# Varying a minibinder against a bacterial ATP-grasp domain-containing protein

Target, a bacterial ATP-grasp domain-containing protein: MRVAFVTTIDQDAIHDDVDLPLQIVAFADSGIDLIQAPWEDRTIDWDSFDLVVVRSPWNYVDRLDEFRHWLDARRHMRTIHNPVSLIEWNMDKRYLAVLAAHGVPVVPTVFVQALEEFQAAIASTGSPEIVVKPSVSAGSRLTGRFASDDSAAEELANRILSEGATVMVQPFASRIDVQGEIGTVLFDGVVSHSFRKAALLAEGGALVGGEYREEITAIVAPDDILAVVEVASRVATTIARESGWLAANDELLYGRYDVVRLDDGSPALLEAELFEPCFFLPTDSEAPRRFVDAVIRRLPNS

Starting minibinder: MKKKRKFLESEVGDTLVVLIKAKLTREEAAEIIEELLKENPDIVVFVSGNGSYSFEDYDVDKVGDGYYRFRRKK

Predicted complex (target, then binder):
């Protein structure tokens, strides 16, 4: 059995992929031939693999049109997980509005497509601090945290719009500075593990260049956090099935659901990462095997 | 996970897996690998950047792009 992990030739992305070494070991221990397959490599016959798992093509954000073409060329494939059409849907954070319309508690988000809408969007948050970012992005590209009356926020919004992107405006959840974000990873619709991604505080709060720092800790997620994850996962799966991206009895191979506490303490989904999440497998020594088992269930009976 | 180190130690079941950051020189990476091998006769190490490693007392196998398994010779 040959399984491809969709990766990249970008050395910075490779260095950031803390999951891949653990996955290589776990797949080798299970007798599965794991192929690191860069999406940029035109010599790869993607139809030749028994399964294609999208993992760490993280430089795609700098080459978005090329990556969209890569996805489109592979739309016929039933062996890509998660499915191409779900990936395209998930790449645009406007999926958060769809989840909210289906009853998922999400961080309040306003999407702005014209600059004249921006000040009304800020006002609707009712918050003294806001986050401004593009709806299609990864990491902190064109992302900023501002006081709601800071003119730099509109300057960033204008820059995002000038690139042809949609602007997201969110209230800043101040509890992130103390409590961080809680990520929960599911394989085949089943919770594997949870972790806390903590913000670095001012005194020791910056990453030190050239040194790897612990920002991620293993946790047992609180029940109210897991309830949001369960609803978000169920709704995302239902949408995928109703859209024809998944068969009626299939699960998503993986998903990571990031939940924060709003200022009133209530949990809300910040992101659902359904195609290229870091799982942070170092936080749970049994999680790599759980993922291998999920992959094995997708392989032909052998 | 340990903090403020030039490498990250992790586990897959009982197997130790180590990620060494790309900013190290070849010599620095080799020193870390040698130290780990004193206590761990069978490890998998990721060394970012293209390197070839040879240690007299260990068999070294490339198990992935940038990933090497070290086993103590019998």
């Amino acid at each position: 059995m040959r399984v491809a992990f969709v990766t990249t030739i970008d050395q910075d992305a490779i260095h950031d992929d803390v999951d891949l070494p653990l996955q290589i070991v776990a797949f080798a221990d299970s007798g599965i031939d794991l192929i690191q397959a860069p999406w940029e490599d035109r010599t790869i016959d993607w139809d030749s693999f028994d399964l294609v798992v999208v993992r760490s093509p993280w430089n795609y954000v700098d080459r978005l049109d090329e990556f969209r073409h890569w996805l489109d060329a592979r739309r016929h494939m039933r062996t890509i997980h998660n499915p191409v059409s779900l990936i395209e849907w998930n790449m645009d954070k406007r999926y958060l509005a769809v989840l909210a319309a289906h009853g998922v508690p999400v961080v309040p988000t306003v999407f702005v497509q014209a600059l004249e809408e921006f000040q009304a969007a800020i006002a609707s948050t009712g918050s003294p601090e806001i986050v401004v970012k593009p709806s299609v992005s990864a990491g902190s590209r064109l992302t900023g945290r501002f006081a709601s009356d800071d003119s730099a926020a509109e300057e960033l919004a204008n820059r995002i719009l000038s690139e042809g992107a949609t602007v997201m405006v969110q209230p800043f959840a101040s509890r992130i500075d103390v409590q961080g974000e809680i990520g929960t990873v599911l394989f085949d619709g089943v919770v594997s593990h949870s972790f806390r991604k903590a913000a670095l505080l001012a005194e020791g709060g910056a990453l030190v260049g050239g040194e790897y720092r612990e920002e991620i800790t293993a946790i047992v997620a609180p029940d109210d956090i897991l309830a949001v994850v369960e609803v978000a996962s169920r709704v995302a799966t239902t949408i995928a099935r109703e859209s024809g991206w998944l068969a009626a009895n299939d699960e998503l191979l993986y998903g990571r659901y990031d939940v924060v506490r709003l200022d009133d303490g209530s949990p809300a989904l910040l992101e659902a990462e359904l195609f290229e999440p870091c799982f942070f497998l170092p936080t749970d020594s049994e999680a790599p095997r759980r993922f291998v088992d999920a992959v094995i269930r997708r392989l032909p009976n052998s | 996970m340990k903090k403020k180190r030039k490498f990250l130690e992790s586990e897959v079941g009982d197997t130790l897996v180590v990620l060494i950051k790309a900013k190290l020189t070849r010599e620095e990476a080799a020193e870390i690998i040698e130290e780990l091998l004193k206590e761990n006769p069978d490890i998998v190490v990721f060394v970012s950047g293209n390197g070839s490693y040879s240690f007299e007392d260990y068999d070294v196998d490339k198990v992935g792009d940038g990933y090497y398994r070290f086993r103590r010779k019998k």

Every structure and effect described here is computed, and none rests on a binding measurement.

1. The first variant is p.Lys3Asn + p.Val17Trp. In the binder, Lys3 grazes the target's Glu214, while Val17, on the second strand, rests against the target's Pro21 and Leu22. The pair is predicted to destabilize the complex, so the starting sequence remains the working design. The variant has no reliable binding pose. Tryptophan may be too bulky for valine's place against the target helix, though the lost lysine could also matter.

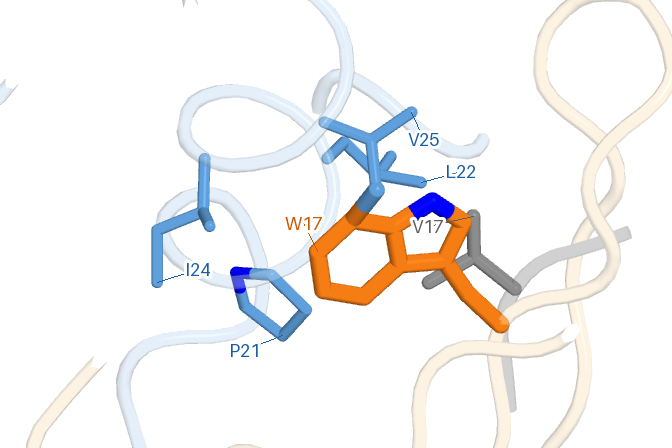
The binder's p.Val17Trp near target Pro21, Leu22, Ile24 and Val25, with the old side chain gray, the new one orange and target residues blue. Throughout, dashed lines are the polar contacts of just the one model drawn; the text counts only contacts that most of the models share.

2. In p.Ser10His + p.Leu19Val, the binder trades a serine touching target Leu22 and Pro282 for a larger ring, and shortens a leucine that lies against target Val18. Predicted stability stays about the same, and neither change is kept. The variant's placement is uncertain, so this is weak evidence that either position tolerates its new residue.

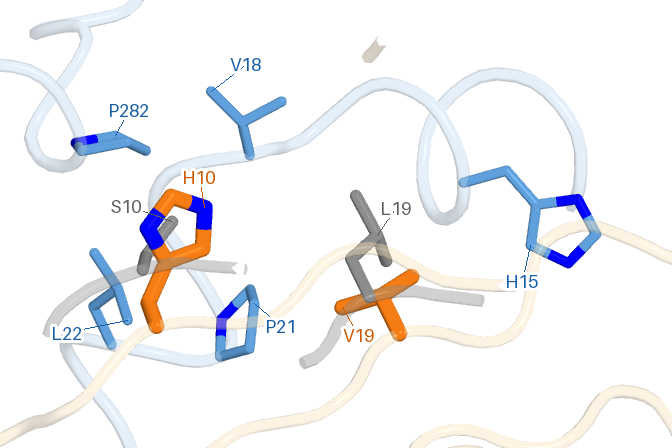
The binder's p.Ser10His and p.Leu19Val with target His15, Val18, Pro21, Leu22 and Pro282.

3. Next comes p.Leu8Phe + p.Arg69Lys. Both original residues only brush the target, Leu8 at Val18 and Arg69 at Asp29. Together the changes are predicted to destabilize the complex, and they are dropped. No dependable pose emerges to show why. Lysine keeps the charge but lacks arginine's broad hydrogen-bonding group, which is one possible cost; the larger phenylalanine is another.

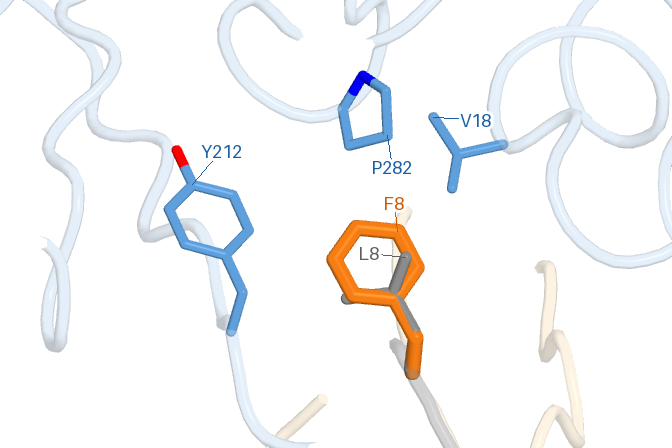
The binder's p.Leu8Phe with target Val18, Tyr212 and Pro282.

4. The variant p.Val12Ile + p.Asp65Tyr alters a valine nestled among target Leu22, Val25, Ala26 and Pro288, and a loop aspartate whose backbone hydrogen-bonds to target Gln36. The complex is predicted to be about as stable as before, and the working design stands. Ile12 keeps valine's partners, as suits a similar branched, nonpolar side chain. Tyr65 retains the backbone bond and leans on target Gln36 and Pro38, while binder Ser10 loses target Pro282. These gains and losses may cancel.

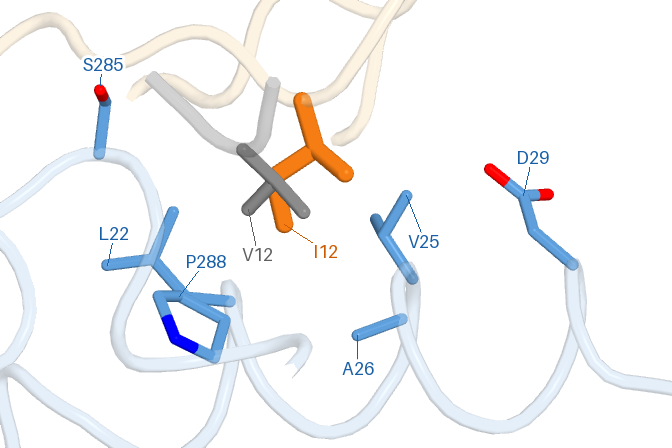
The binder's p.Val12Ile among target Leu22, Val25, Ala26, Asp29, Ser285 and Pro288.

5. On its own, p.Glu11Asp shortens an acidic side chain in the binder's first strand that skims target Leu22 and Ser285. Predicted stability is essentially unchanged, and the change is set aside. The binder shifts, and Asp11 makes no lasting contact with the target, suggesting that glutamate's light touch contributes little.

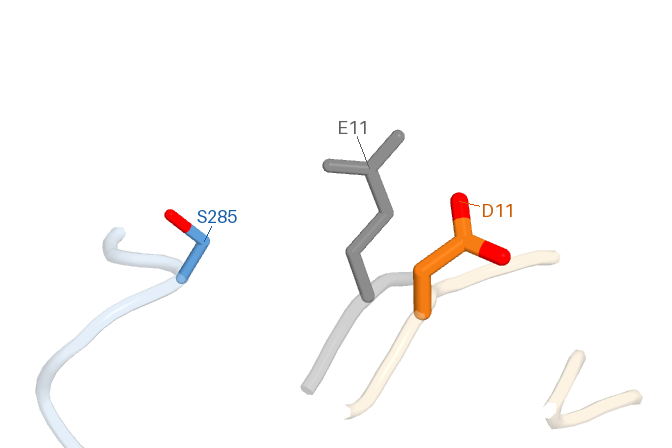
The binder's p.Glu11Asp beside target Ser285.

6. With p.Glu11Tyr + p.Asp61Ile, the same glutamate is replaced along with a fourth-strand aspartate that has no regular target partner. This pair is predicted to stabilize the complex, and it becomes the working design. Tyr11 still only skims Leu22 and Ser285, Ile61 makes no lasting contact, and binder Asp65 loses its backbone bond to target Gln36. The contacts do not explain the gain. Both new residues suit β-strands better than the acids they replace, so a firmer binder sheet is one possibility.

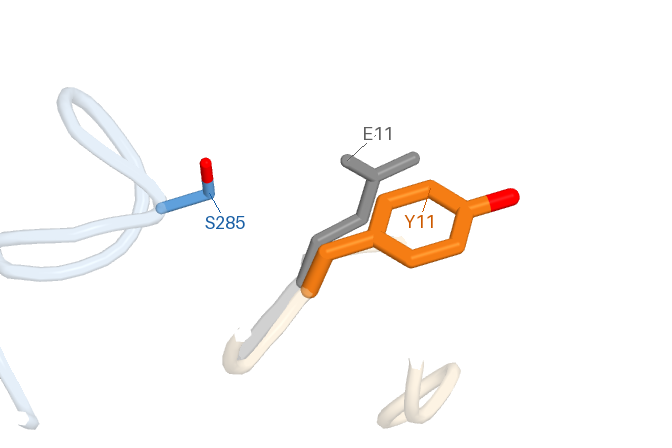
The binder's p.Glu11Tyr beside target Ser285.

7. The variant p.Val12Asp + p.Gly13Glu places acids at neighboring binder positions. Val12 sits in the nonpolar patch of target Leu22, Val25, Ala26 and Pro288, and Gly13 forms a backbone-to-backbone hydrogen bond with target Ser285. The prediction is a strongly destabilized complex, and both changes are discarded. No credible pose remains. Burying a charge in that patch would probably be costly, and glutamate may disturb a loop shape that glycine allows.

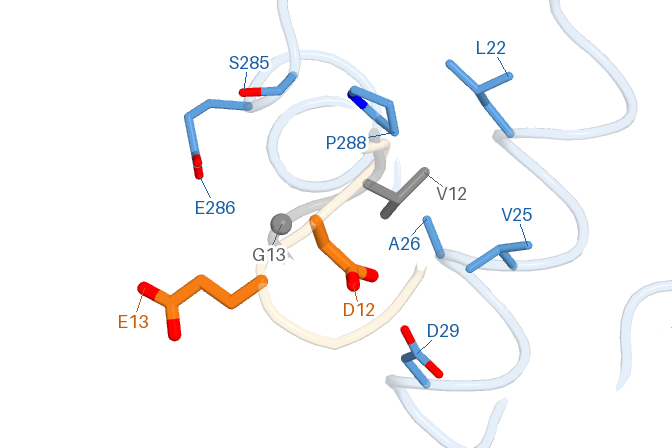
The binder's p.Val12Asp and p.Gly13Glu, overlaid on the working design's pose, with target Leu22, Val25, Ala26, Asp29, Ser285, Glu286 and Pro288.

8. Neither binder residue in p.Ala29Ile + p.Phe46Tyr has a consistent target contact at this stage, although Phe46 touched target His15 in the starting design. The changes are predicted to stabilize the complex, and both are carried forward. The new side chains also lack target partners, but the binder settles differently. Its Val63 now meets target Ala28, while its Ser10 leaves Pro282 and its Val17 leaves Pro21. The benefit may come indirectly from this reseating, and cannot be assigned to either change.

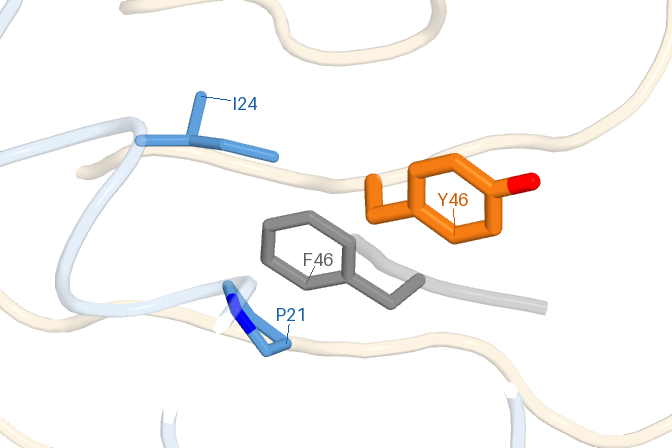
The binder's p.Phe46Tyr with target Pro21 and Ile24.

9. The single change p.Tyr11Leu swaps out a ring that lightly touches target Leu22, Ser285 and Pro288. It is predicted to destabilize the complex severely, so tyrosine stays. The leucine variant cannot be placed with confidence. Such faint contacts hardly account for so large an effect, but nonpolar character alone is evidently not enough here. Tyrosine may help support the strand that presents binder Val12.

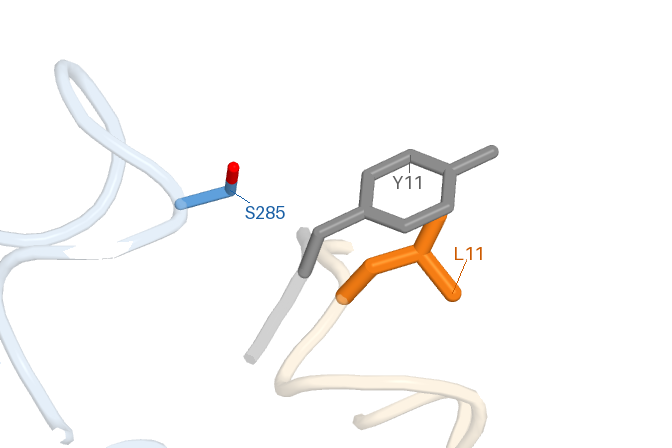
The binder's p.Tyr11Leu beside target Ser285.

10. In p.Ser10Phe + p.Val17Leu, both binder side chains grow. Ser10 lies against target Leu22, and Val17 now against Leu22 and Val25. A large destabilization of the complex is predicted, and the pair is left behind. With no trustworthy pose, crowding around Leu22 is only a guess. It fits the earlier tryptophan variant at position 17, although the histidine variant at position 10 made little difference.

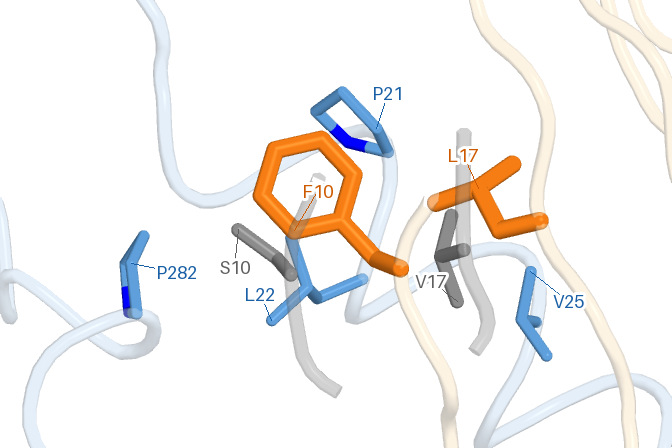
The binder's p.Val17Leu and p.Ser10Phe with target Pro21, Leu22, Val25 and Pro282.

11. The variant p.Tyr67Arg + p.Arg69Lys changes the binder's fifth strand. Tyr67 covers target Pro21 and Ile24, and Arg69 by now forms a salt bridge with target Asp29. These changes are predicted to destabilize the complex greatly and are not retained. The pose becomes unreliable. A flexible, charged arginine is probably a poor substitute for a ring on that nonpolar surface, and lysine may not reproduce the salt bridge's geometry.

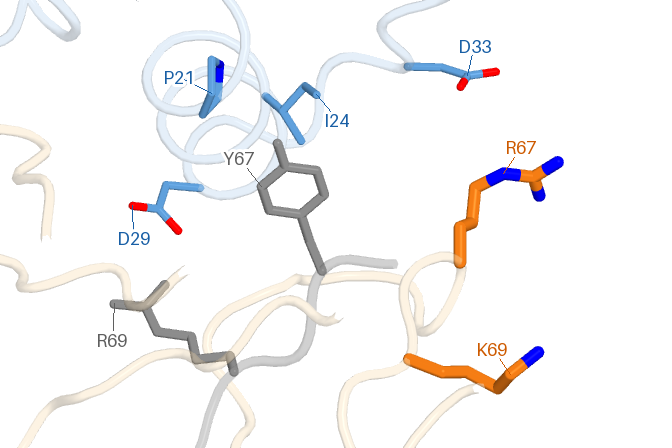
The binder's p.Tyr67Arg and p.Arg69Lys, overlaid on the working design's pose, with target Pro21, Ile24, Asp29 and Asp33.

12. With p.Gly13Ser + p.Val44Phe, the changes fall on the glycine bonded to target Ser285 and a third-strand valine touching target Val25. The pair is predicted to destabilize the complex sharply, and the working design is unchanged. Ser13 merely grazes Ser285, without the backbone bond, while Phe44 spreads across target Pro21, Ile24 and Val25. The binder moves, its Ser10 regaining Pro282 and its Val63 losing Ala28. The wider packing apparently cannot offset the missing bond, or the ring itself pushes the binder out of place.

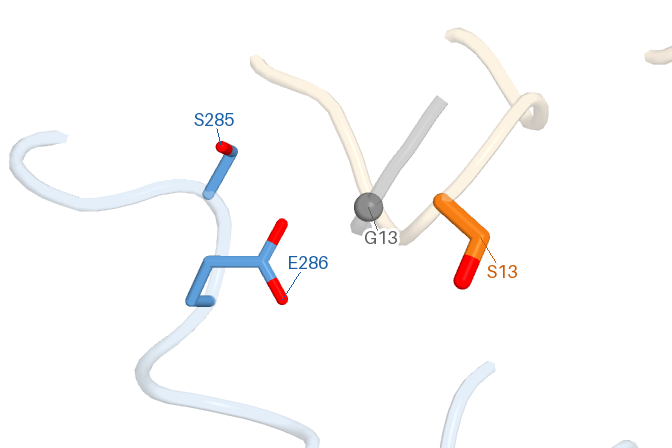
The binder's p.Gly13Ser near target Ser285 and Glu286.

13. The variant p.Ser10Thr + p.Tyr67Phe adds a methyl group to the serine beside target Leu22 and removes the hydroxyl from the tyrosine over target Pro21 and Ile24. Modest as they look, the changes are predicted to destabilize the complex heavily, and neither is adopted. No convincing pose is found. Threonine's branch may fit badly, or tyrosine's hydroxyl may matter in a way its packing does not reveal.

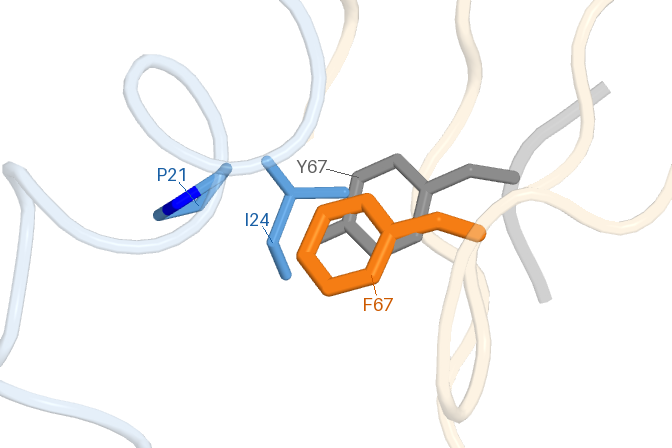
The binder's p.Tyr67Phe with target Pro21 and Ile24.

14. The change p.Val63Ile lengthens a fourth-strand binder residue that touches target Ala28. It is predicted to stabilize the complex and joins the working design. Ile63 keeps Ala28 and also reaches target Val25. The extra carbon probably fills a little more space against the helix while preserving the branched shape that strands favor.

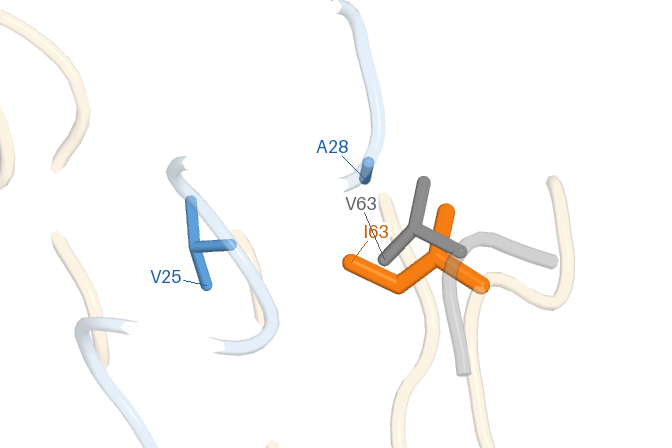
The binder's p.Val63Ile with target Val25 and Ala28.

15. In p.Leu19Phe + p.Tyr67Trp, larger aromatic groups replace a leucine now touching target Pro21 and the tyrosine spanning Pro21 and Ile24. The complex is predicted to be much less stable, so both are dropped. Each new ring touches Pro21, but Trp67 misses Ile24, and binder Ile63 loses Val25 and Ala28. The added bulk may prop the sheet away from the target helix.

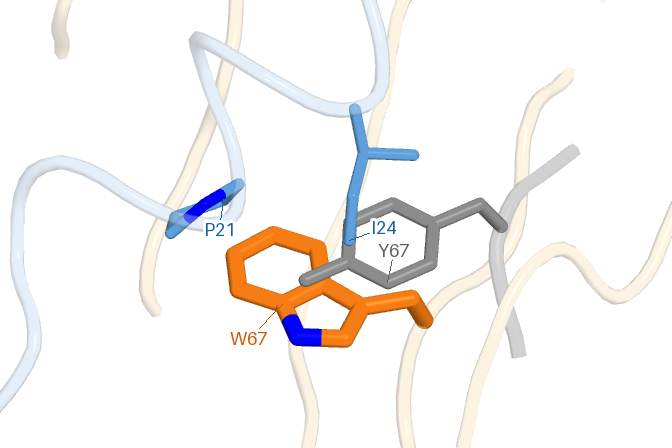
The binder's p.Tyr67Trp with target Pro21 and Ile24.

16. The variant p.Ala30Val + p.Gly64Glu alters a binder helix position and a fourth-strand position, neither in regular contact with the target. The pair is predicted to stabilize the complex and is carried forward. Val30 still has no target partner, whereas Glu64 lies against target Ile24 and hydrogen-bonds to Gln36. Binder Ile63 loses Val25 and Ala28, so those contacts appear dispensable here. Glutamate plausibly suits this edge, with a nonpolar stem for Ile24 and a polar tip for Gln36, though Val30 may contribute too.

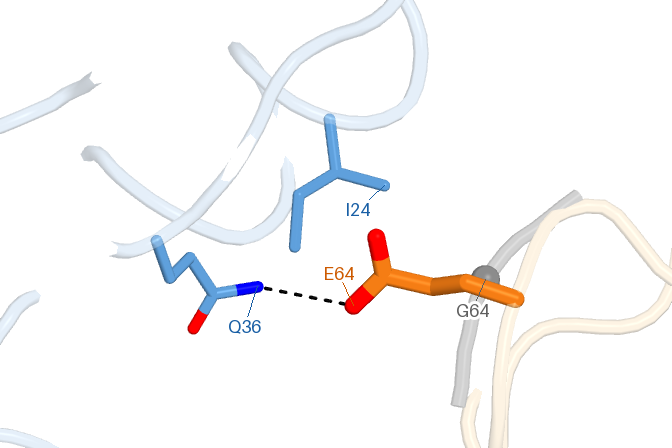
The binder's p.Gly64Glu with target Ile24 and Gln36.

17. The change p.Leu37Ser puts a small polar residue in the binder's second helix, where leucine has no sustained target contact. It is predicted to destabilize the complex substantially, and leucine is retained. Ser37 has no target partner either, so interface contacts offer no explanation. Leucine may help pack the binder's own core and hold its binding face in shape.

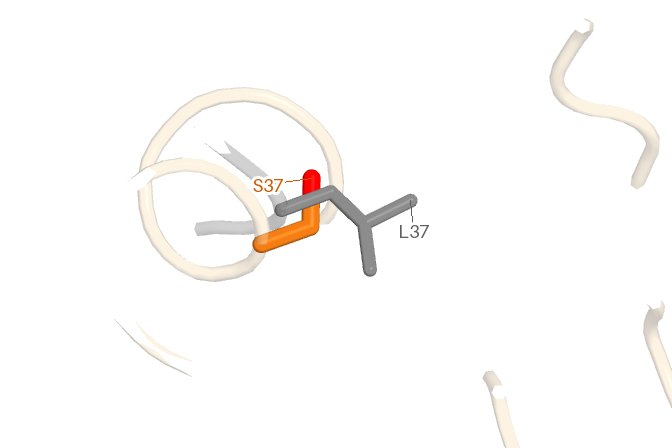
The binder's p.Leu37Ser, with no target residue close enough to draw.

The best design overall is variant 16, which carries p.Glu11Tyr + p.Ala29Ile + p.Ala30Val + p.Phe46Tyr + p.Asp61Ile + p.Val63Ile + p.Gly64Glu. Its complex is predicted to be far more stable than the starting one, with a confidently modelled interface.

Final minibinder: MKKKRKFLESYVGDTLVVLIKAKLTREEIVEIIEELLKENPDIVVYVSGNGSYSFEDYDVIKIEDGYYRFRRKK

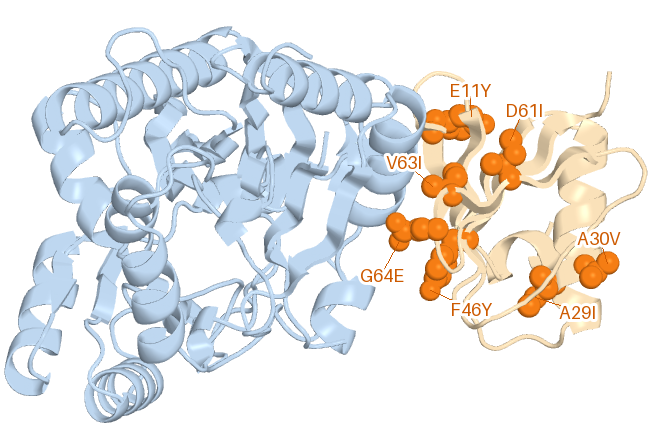
The whole final complex, with the target pale blue, the binder pale orange and side chains that differ from the start as orange spheres.

For this target, the predictions favor a binder sheet laid against the nonpolar helical surface of Pro21, Leu22, Ile24, Val25 and Ala26. Compact side chains carry the center: valine at binder positions 12, 17 and 44, with isoleucine apparently tolerated at 12, flanked by Ser10 and Leu19. Binder Tyr67 covers target Pro21 and Ile24, and every variant replacing it fares much worse, though always alongside another change.

Around that center, the favored design pairs binder Gly13 with the backbone of target Ser285, binder Glu64 with target Gln36, and binder Arg69 with target Asp29. Its Lys21 also hydrogen-bonds to the backbone of target His15. Single changes support keeping Tyr11, Leu37 and Ile63, even though none is a main contact in the final complex. The predictions argue against charge in the nonpolar patch, larger side chains at binder positions 17, 19 and 44, and replacing Gly13 or Arg69, with the caution that these lessons come from paired changes.